The target was EspC, an excreted virulence factor of the type VII (ESX) secretion system from Amycolatopsis, possibly represented here by a single domain. The binding site was an elongated, almost entirely helical surface.

Target sequence: MIGFETDLQDLRDASGHLGAAADAAEQAHAGVRKLDVPTAPEGGGIFDIGAMMPVYNVFGRTLGMPAVSQAFEKHREQILDLIGQLQRSTRDTSHALLTVADMYAKAEADAQASLHRAAQG

Starting 68-residue minibinder: MEEAKKILEKQLEKNEKIKEKVEETFKEFSGYPEMREEFDKPYKILSEIFDDRIEELNKRLEEIEKSE

Predicted structure:
Amino acid sequence: MIGFETDLQDLRDASGHLGAAADAAEQAHAGVRKLDVPTAPEGGGIFDIGAMMPVYNVFGRTLGMPAVSQAFEKHREQILDLIGQLQRSTRDTSHALLTVADMYAKAEADAQASLHRAAQG
Amino acid sequence: MEEAKKILEKQLEKNEKIKEKVEETFKEFSGYPEMREEFDKPYKILSEIFDDRIEELNKRLEEIEKSE
């Protein structure tokens, strides 16, 4: 752990990745809206066509690609809420560690002062 | 030092609860393999932050307990 500023940056990056995932899910949802049955994505570089075949089977049970998009949005909202809680927790934890560090610094200063008085007296 | 221990224990409890919720939420993603690759990156980032944070808090608590 390098520092809590690094944690805040990592949380920002996680939020950015969720944004990219939401864009991908929204594009899949828009394709279903146009009355197209989910088809294999053109090109297989980024999207595994085999993964889409299981989604097609789930379509028969869960109302197809709208159900996948709805499940994604629910989980995205939950994760974004958890990221917000973690950002607040990061600031709280940083403040708590500083408070504890101040408690130790004061205890050490008090011990040092007592040692000085004993040496002088 | 009792106050310092209480502060850190409260933070540990909060972070462990959030970690459990994150893990539970991402476990539900495994039911949707079509989106798994998009979720792996944010999960790795969050999981690493939680593991590092909890380890640091535990280490601080151990230091307090050893000095007592």

All structures were computed, and every outcome was a prediction drawn from a modeled interface rather than a measurement. The starting binder, the first incumbent, could not be placed reliably on the target.

The first variant carried I7V and E28H in binder helix 1, where neither original residue had assignable contacts. It ranked worse. It also lacked a reliable pose, leaving no structural explanation.

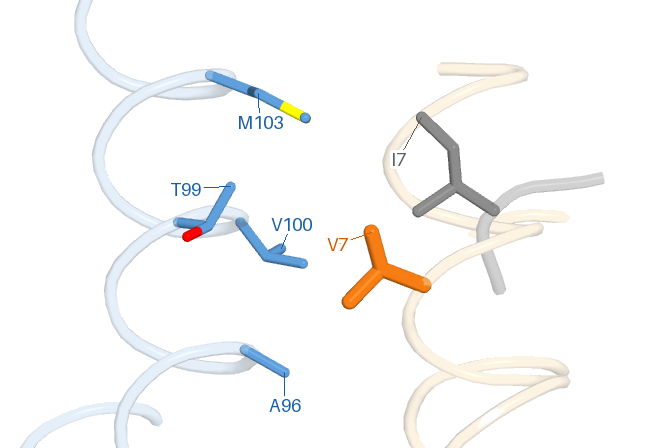
I7V near target Ala96 and Val100, with the old side chain gray, the new one orange and target residues blue. These views use one predicted model apiece and draw its polar contacts as dashes; only those that persist from model to model count as bonds in the text.

F29Y and I45F changed one residue in each helix of the still unplaced binder. This variant was predicted to bind better and became the incumbent. A defined pose emerged, with binder Tyr29 against target His75 and binder Phe45 against target Leu86. Larger aromatic surfaces may have helped seat the helices, though either mutation could have been responsible.

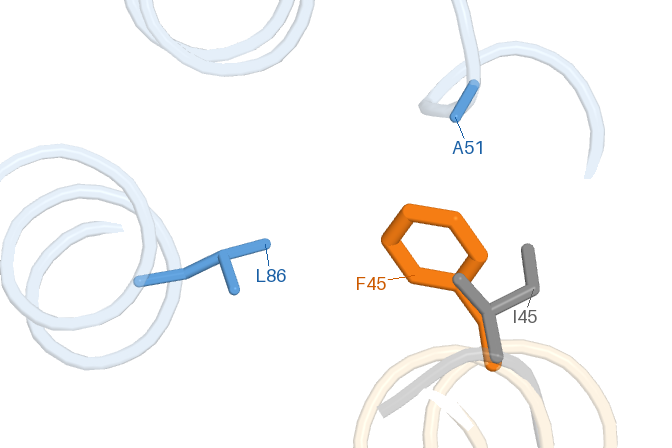
I45F near target Ala51 and Leu86, with the old binder superimposed on the new pose.

F39L, R53K and E56I altered helix 2. Binder Phe39 had touched target Phe59 and Ile79, Arg53 had hydrogen-bonded to target Ser89 and Thr90, and Glu56 had grazed target Ala14. Computed binding went up, and all three were kept. Leu39 met target Phe72 and His75, Lys53 preserved the hydrogen bonds while reaching target Leu18, and Ile56 covered target Ala14 and Leu18. That nonpolar patch plausibly suited isoleucine better than a carboxylate.

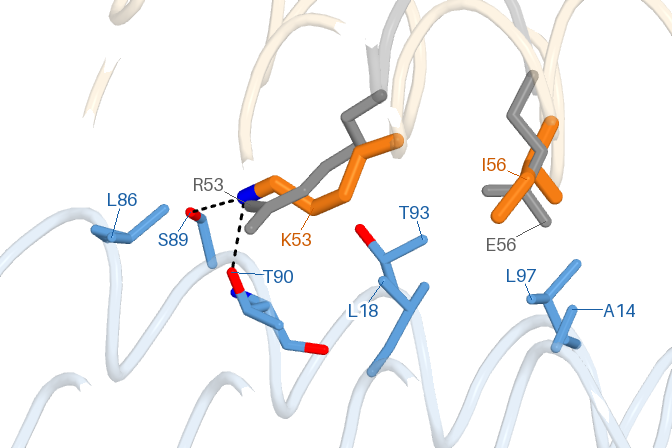
R53K and E56I beside target Ala14, Leu18, Ser89 and Thr90.

L8D, K21R, E34M and L57R replaced residues that had contacted target Val100, Leu82, Val68 (marginally) and Thr93, respectively. The variant scored far below the incumbent and had no dependable pose. Placing charges where two leucines had packed was a likely cause.

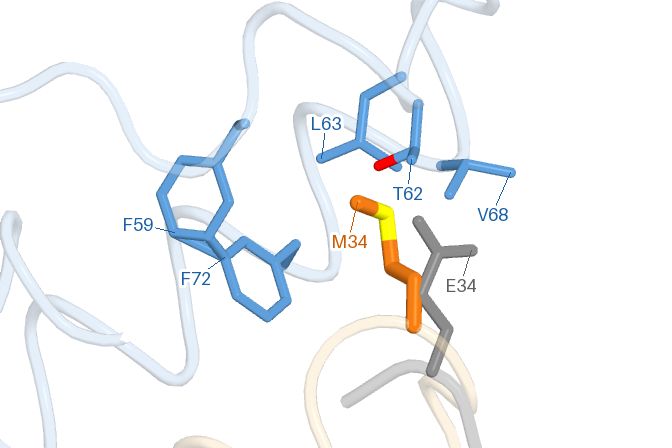
E34M near target Leu63 and Val68, with the variant superimposed on the earlier pose.

Q11F was paired with E38R. Binder Gln11 had hydrogen-bonded to the side chain and backbone of target Thr93, while Glu38 had rested on target Phe72. Predicted binding fell sharply, and the placement became uncertain. Phenylalanine cannot supply glutamine's hydrogen bonds, although the charge reversal may also have mattered.

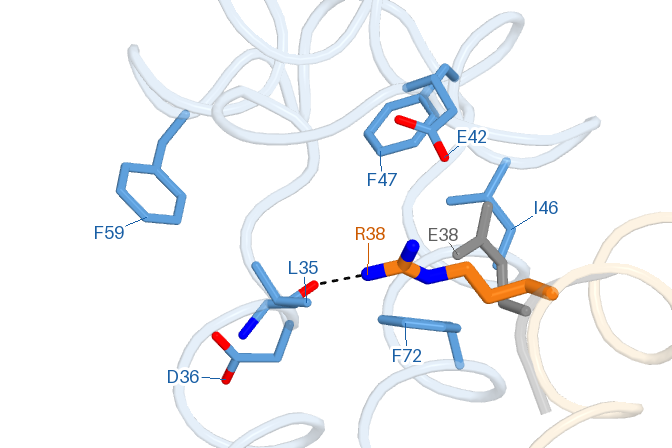
E38R among target Leu35, Phe59 and Phe72.

M1N and E34R replaced the terminal methionine, which lay against target Tyr104, and the loop glutamate that brushed target Val68. The pair came out behind in the prediction. Neither new residue held a steady contact, suggesting that packing at the ends of the interface contributed.

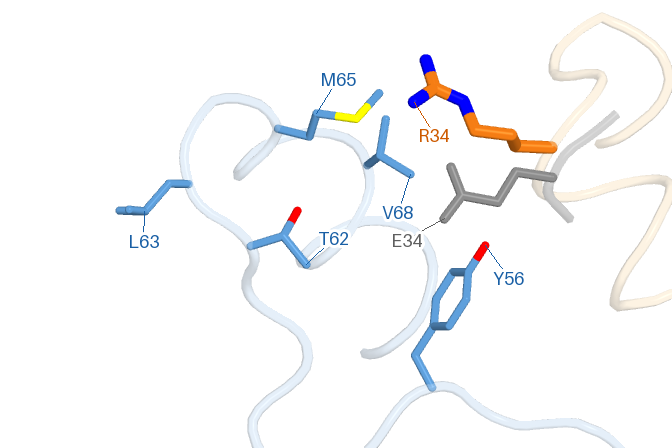
E34R near target Thr62, Leu63 and Val68.

I49R and F50R changed neighbors that both touched target Leu86, with binder Ile49 also reaching target Ala21. The variant ranked worse. The arginines only skimmed those residues, and contacts elsewhere shifted. Charged groups were probably a poor match for this hydrophobic patch.

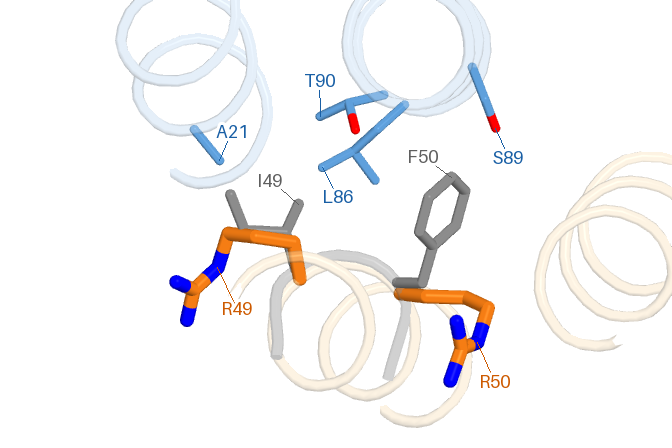
I49R and F50R beside target Ala21 and Leu86.

Next came M1D and V22L, at positions that had contacted target Tyr104 and Leu82, respectively. Computed binding went down steeply, and no reliable pose remained. Lost methionine packing or crowding by the larger leucine could have been responsible.

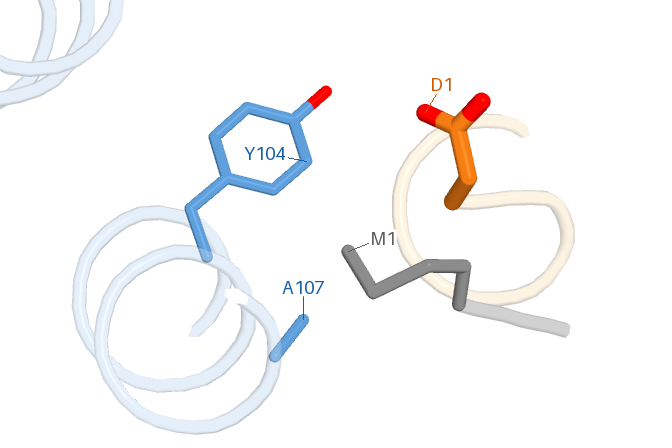
M1D near target Tyr104 and Ala107.

I49L and F50S revisited the pair facing target Ala21 and Leu86. The ranking was essentially unchanged, and the incumbent stayed. Binder Leu49 retained both contacts, whereas Ser50 scarcely reached target Leu86. A ring at position 50 thus appeared dispensable, at least alongside an aliphatic residue at 49.

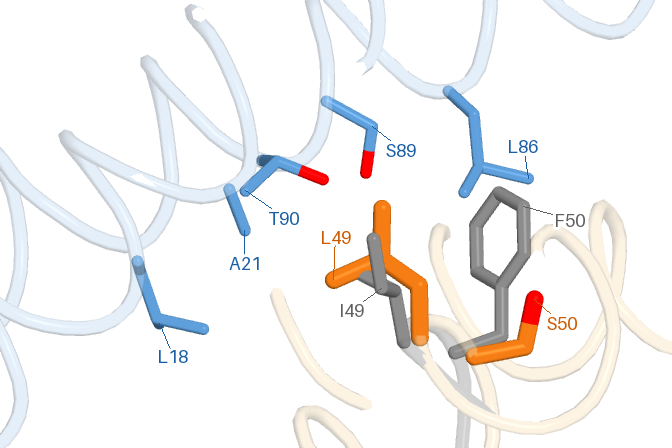
I49L and F50S beside target Ala21 and Leu86.

T25V and E28W replaced a threonine lying against target Ile79 and Leu82 and a glutamate against target His75. This variant was predicted to bind worse. Binder Trp28 still met target His75, but Val25 kept only target Leu82, which binder Leu46 no longer touched. Reduced packing may have outweighed a new hydrogen bond from binder Lys21 to target Gln85.

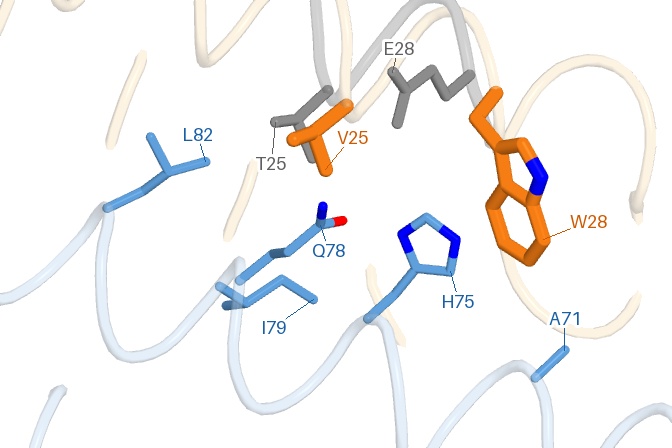
T25V and E28W near target His75, Ile79 and Leu82.

E38Y and P42I lay early in helix 2, where the glutamate had contacted target Phe72 and the proline had grazed target Val32, Ile79 and Ile83. The variant scored above the incumbent and replaced it. Binder Tyr38 reached target Leu35, and Ile42 settled against target Ile79. Replacing proline may have steadied the helix while adding nonpolar contact, but its effect was not isolated.

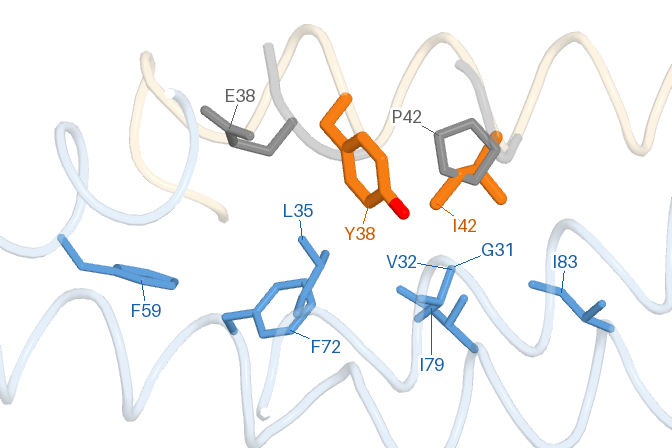
E38Y and P42I among target Leu35, Phe72 and Ile79.

M1W and F45Y enlarged the residue on target Tyr104 and the ring that by then covered target Ala24, Ala25 and Ala28. The result ranked far worse, with no trustworthy placement. The alanine patch may have left a tyrosine hydroxyl without room or a partner, though the bulky tryptophan was another candidate.

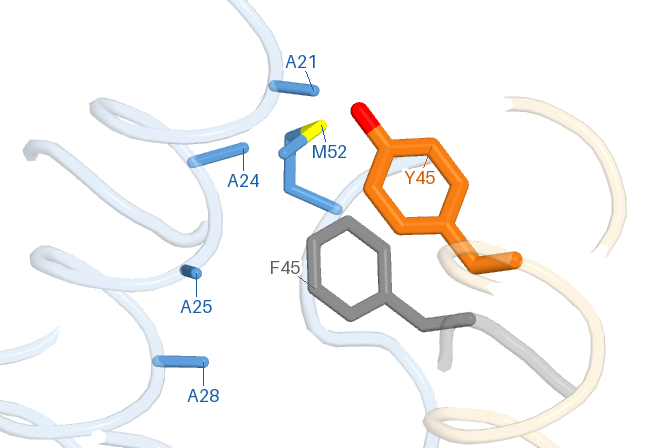
F45Y beside target Ala24, Ala25 and Ala28.

A4M, R60H and E63R were combined with the reversion Y38E. Binder Ala4 had touched target Val100 and Met103, Tyr38 target Leu35, and Arg60 target Leu11, while Glu63 had no stable partner. The combination came out ahead in the prediction and was carried forward. Met4 added target Tyr104, His60 added target Asp10, and Glu38 made no steady contact. Arg63 formed salt bridges with target Asp7 and Asp10, and binder Lys59 also paired with the latter. Charge complementarity at one end and fuller packing at the other were both plausible contributors.

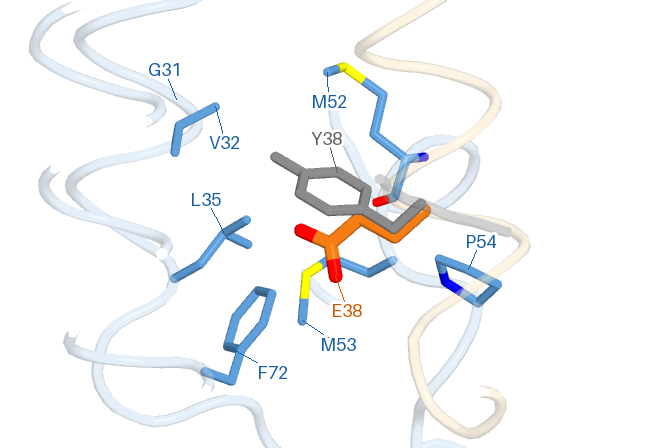
Y38E near target Leu35 and Phe72.

I18L and F50Y changed residues resting on target Gln85 and Leu86, respectively. Computed binding rose, making this the incumbent. Both contacts persisted, and binder Tyr50 added a hydrogen bond to the backbone of target Leu86, while binder Asn15 regained one to target Thr93. The hydroxyl may have provided a polar anchor without sacrificing ring packing, although I18L could have shared the credit.

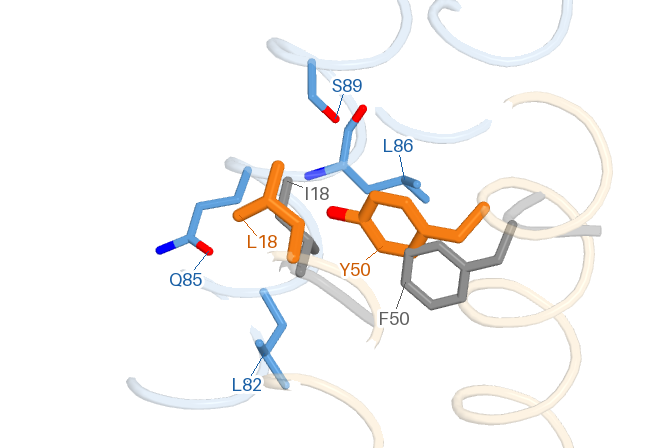
F50Y and I18L beside target Gln85 and Leu86.

Y29L came with P33S and K44Q. Binder Tyr29 had lain against target His75 and Ile79 and hydrogen-bonded to target Gln78; the other two had no lasting contacts. The variant scored about level with the incumbent and was not adopted. Of the new residues, only Leu29 touched the target, at His75, suggesting that the tyrosine's hydrogen bond was not essential.

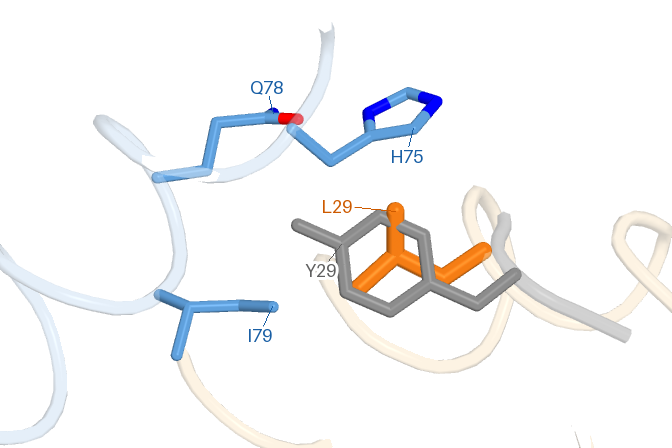
Y29L near target His75, Gln78 and Ile79.

Y29L then recurred with K41M and I49K. Besides the same tyrosine, these replaced a lysine with no steady partner and the isoleucine on target Ala21 and Leu86. This set ranked worse. Binder Leu29 touched target His75 and Ile79, and Met41 reached target Pro54. Lys49 hydrogen-bonded to the backbone of target Ile46 but left target Ala21, while binder Phe45 lost target Ala25 and Ala28. Since Y29L had been tolerated before, a charge at position 49 disturbing nearby packing seemed the likelier cause.

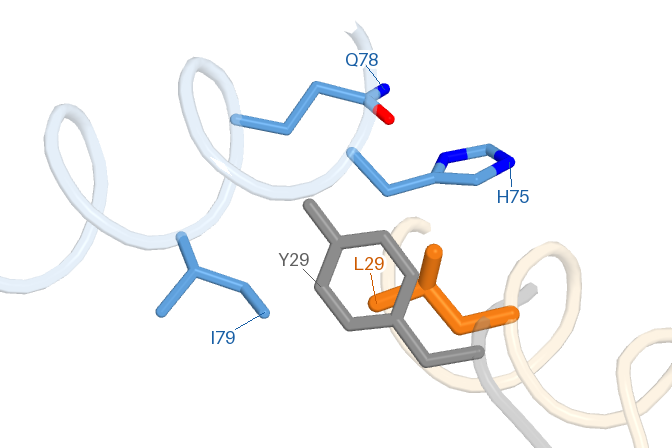
Y29L in this combination, beside target His75, Gln78 and Ile79.

M4W and T25Y introduced aromatics where methionine had contacted target Val100, Met103 and Tyr104 and threonine had contacted target Leu82. Predicted binding hardly moved, and neither was retained. Binder Trp4 traded target Val100 for Ala107, and Tyr25 added target Gln78 and Ile79. Contacts lost by binder Phe26 and Tyr32 may have offset the gains.

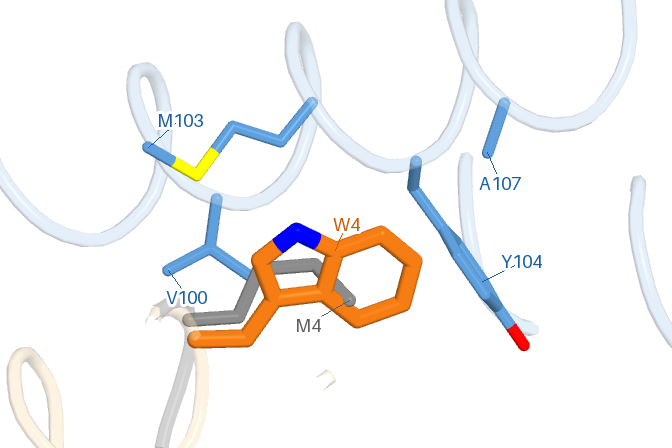
M4W among target Val100, Met103, Tyr104 and Ala107.

The best design overall was the variant that introduced I18L and F50Y. It also carried A4M, F29Y, F39L, P42I, I45F, R53K, E56I, R60H and E63R, ranked far better than the start, and had a confidently predicted interface.

Final sequence: MEEMKKILEKQLEKNEKLKEKVEETFKEYSGYPEMREELDKIYKFLSEIYDDKIEILNKHLERIEKSE

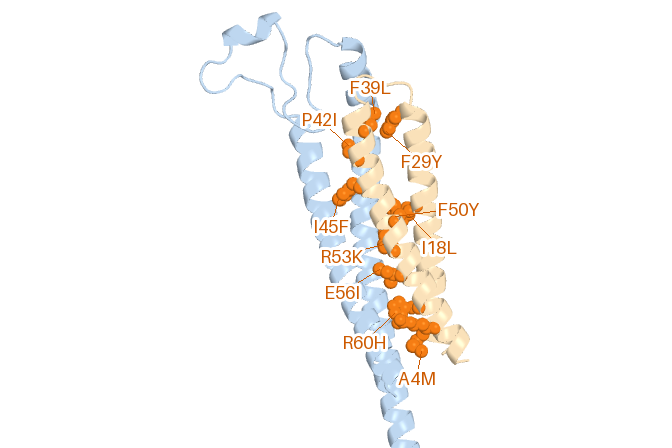
The final complex, with the target pale blue, the binder pale orange and side chains that differ from the start as orange spheres.

The predictions favored two helices presenting a long nonpolar face. At its center, binder Ile42, Phe45, Leu46 and Ile49 covered target Ile79, Leu82, Ile83, Leu86 and the alanines from Ala21 to Ala28. Binder Met4, Ile7 and Leu8 extended it over target Val100, and Ile56 and Leu57 over target Leu18 and Thr93, respectively. The favored polar groups had specific partners: binder Gln11 and Asn15 with target Thr93, Tyr50 with the backbone of target Leu86, Lys53 with target Ser89 and Thr90, and basic residues at 59 and 63 with the target's Asp7 and Asp10 patch. Binder positions 4, 29, 38 and 50 accepted more than one kind of side chain.

Because mutations always came in groups, individual liabilities remained inferences. The predictions disfavored variants that put charge at binder positions 8, 49 or 57, removed the hydrogen bonds of Gln11, added a hydroxyl to Phe45, or replaced Met1, Glu28 or Glu34.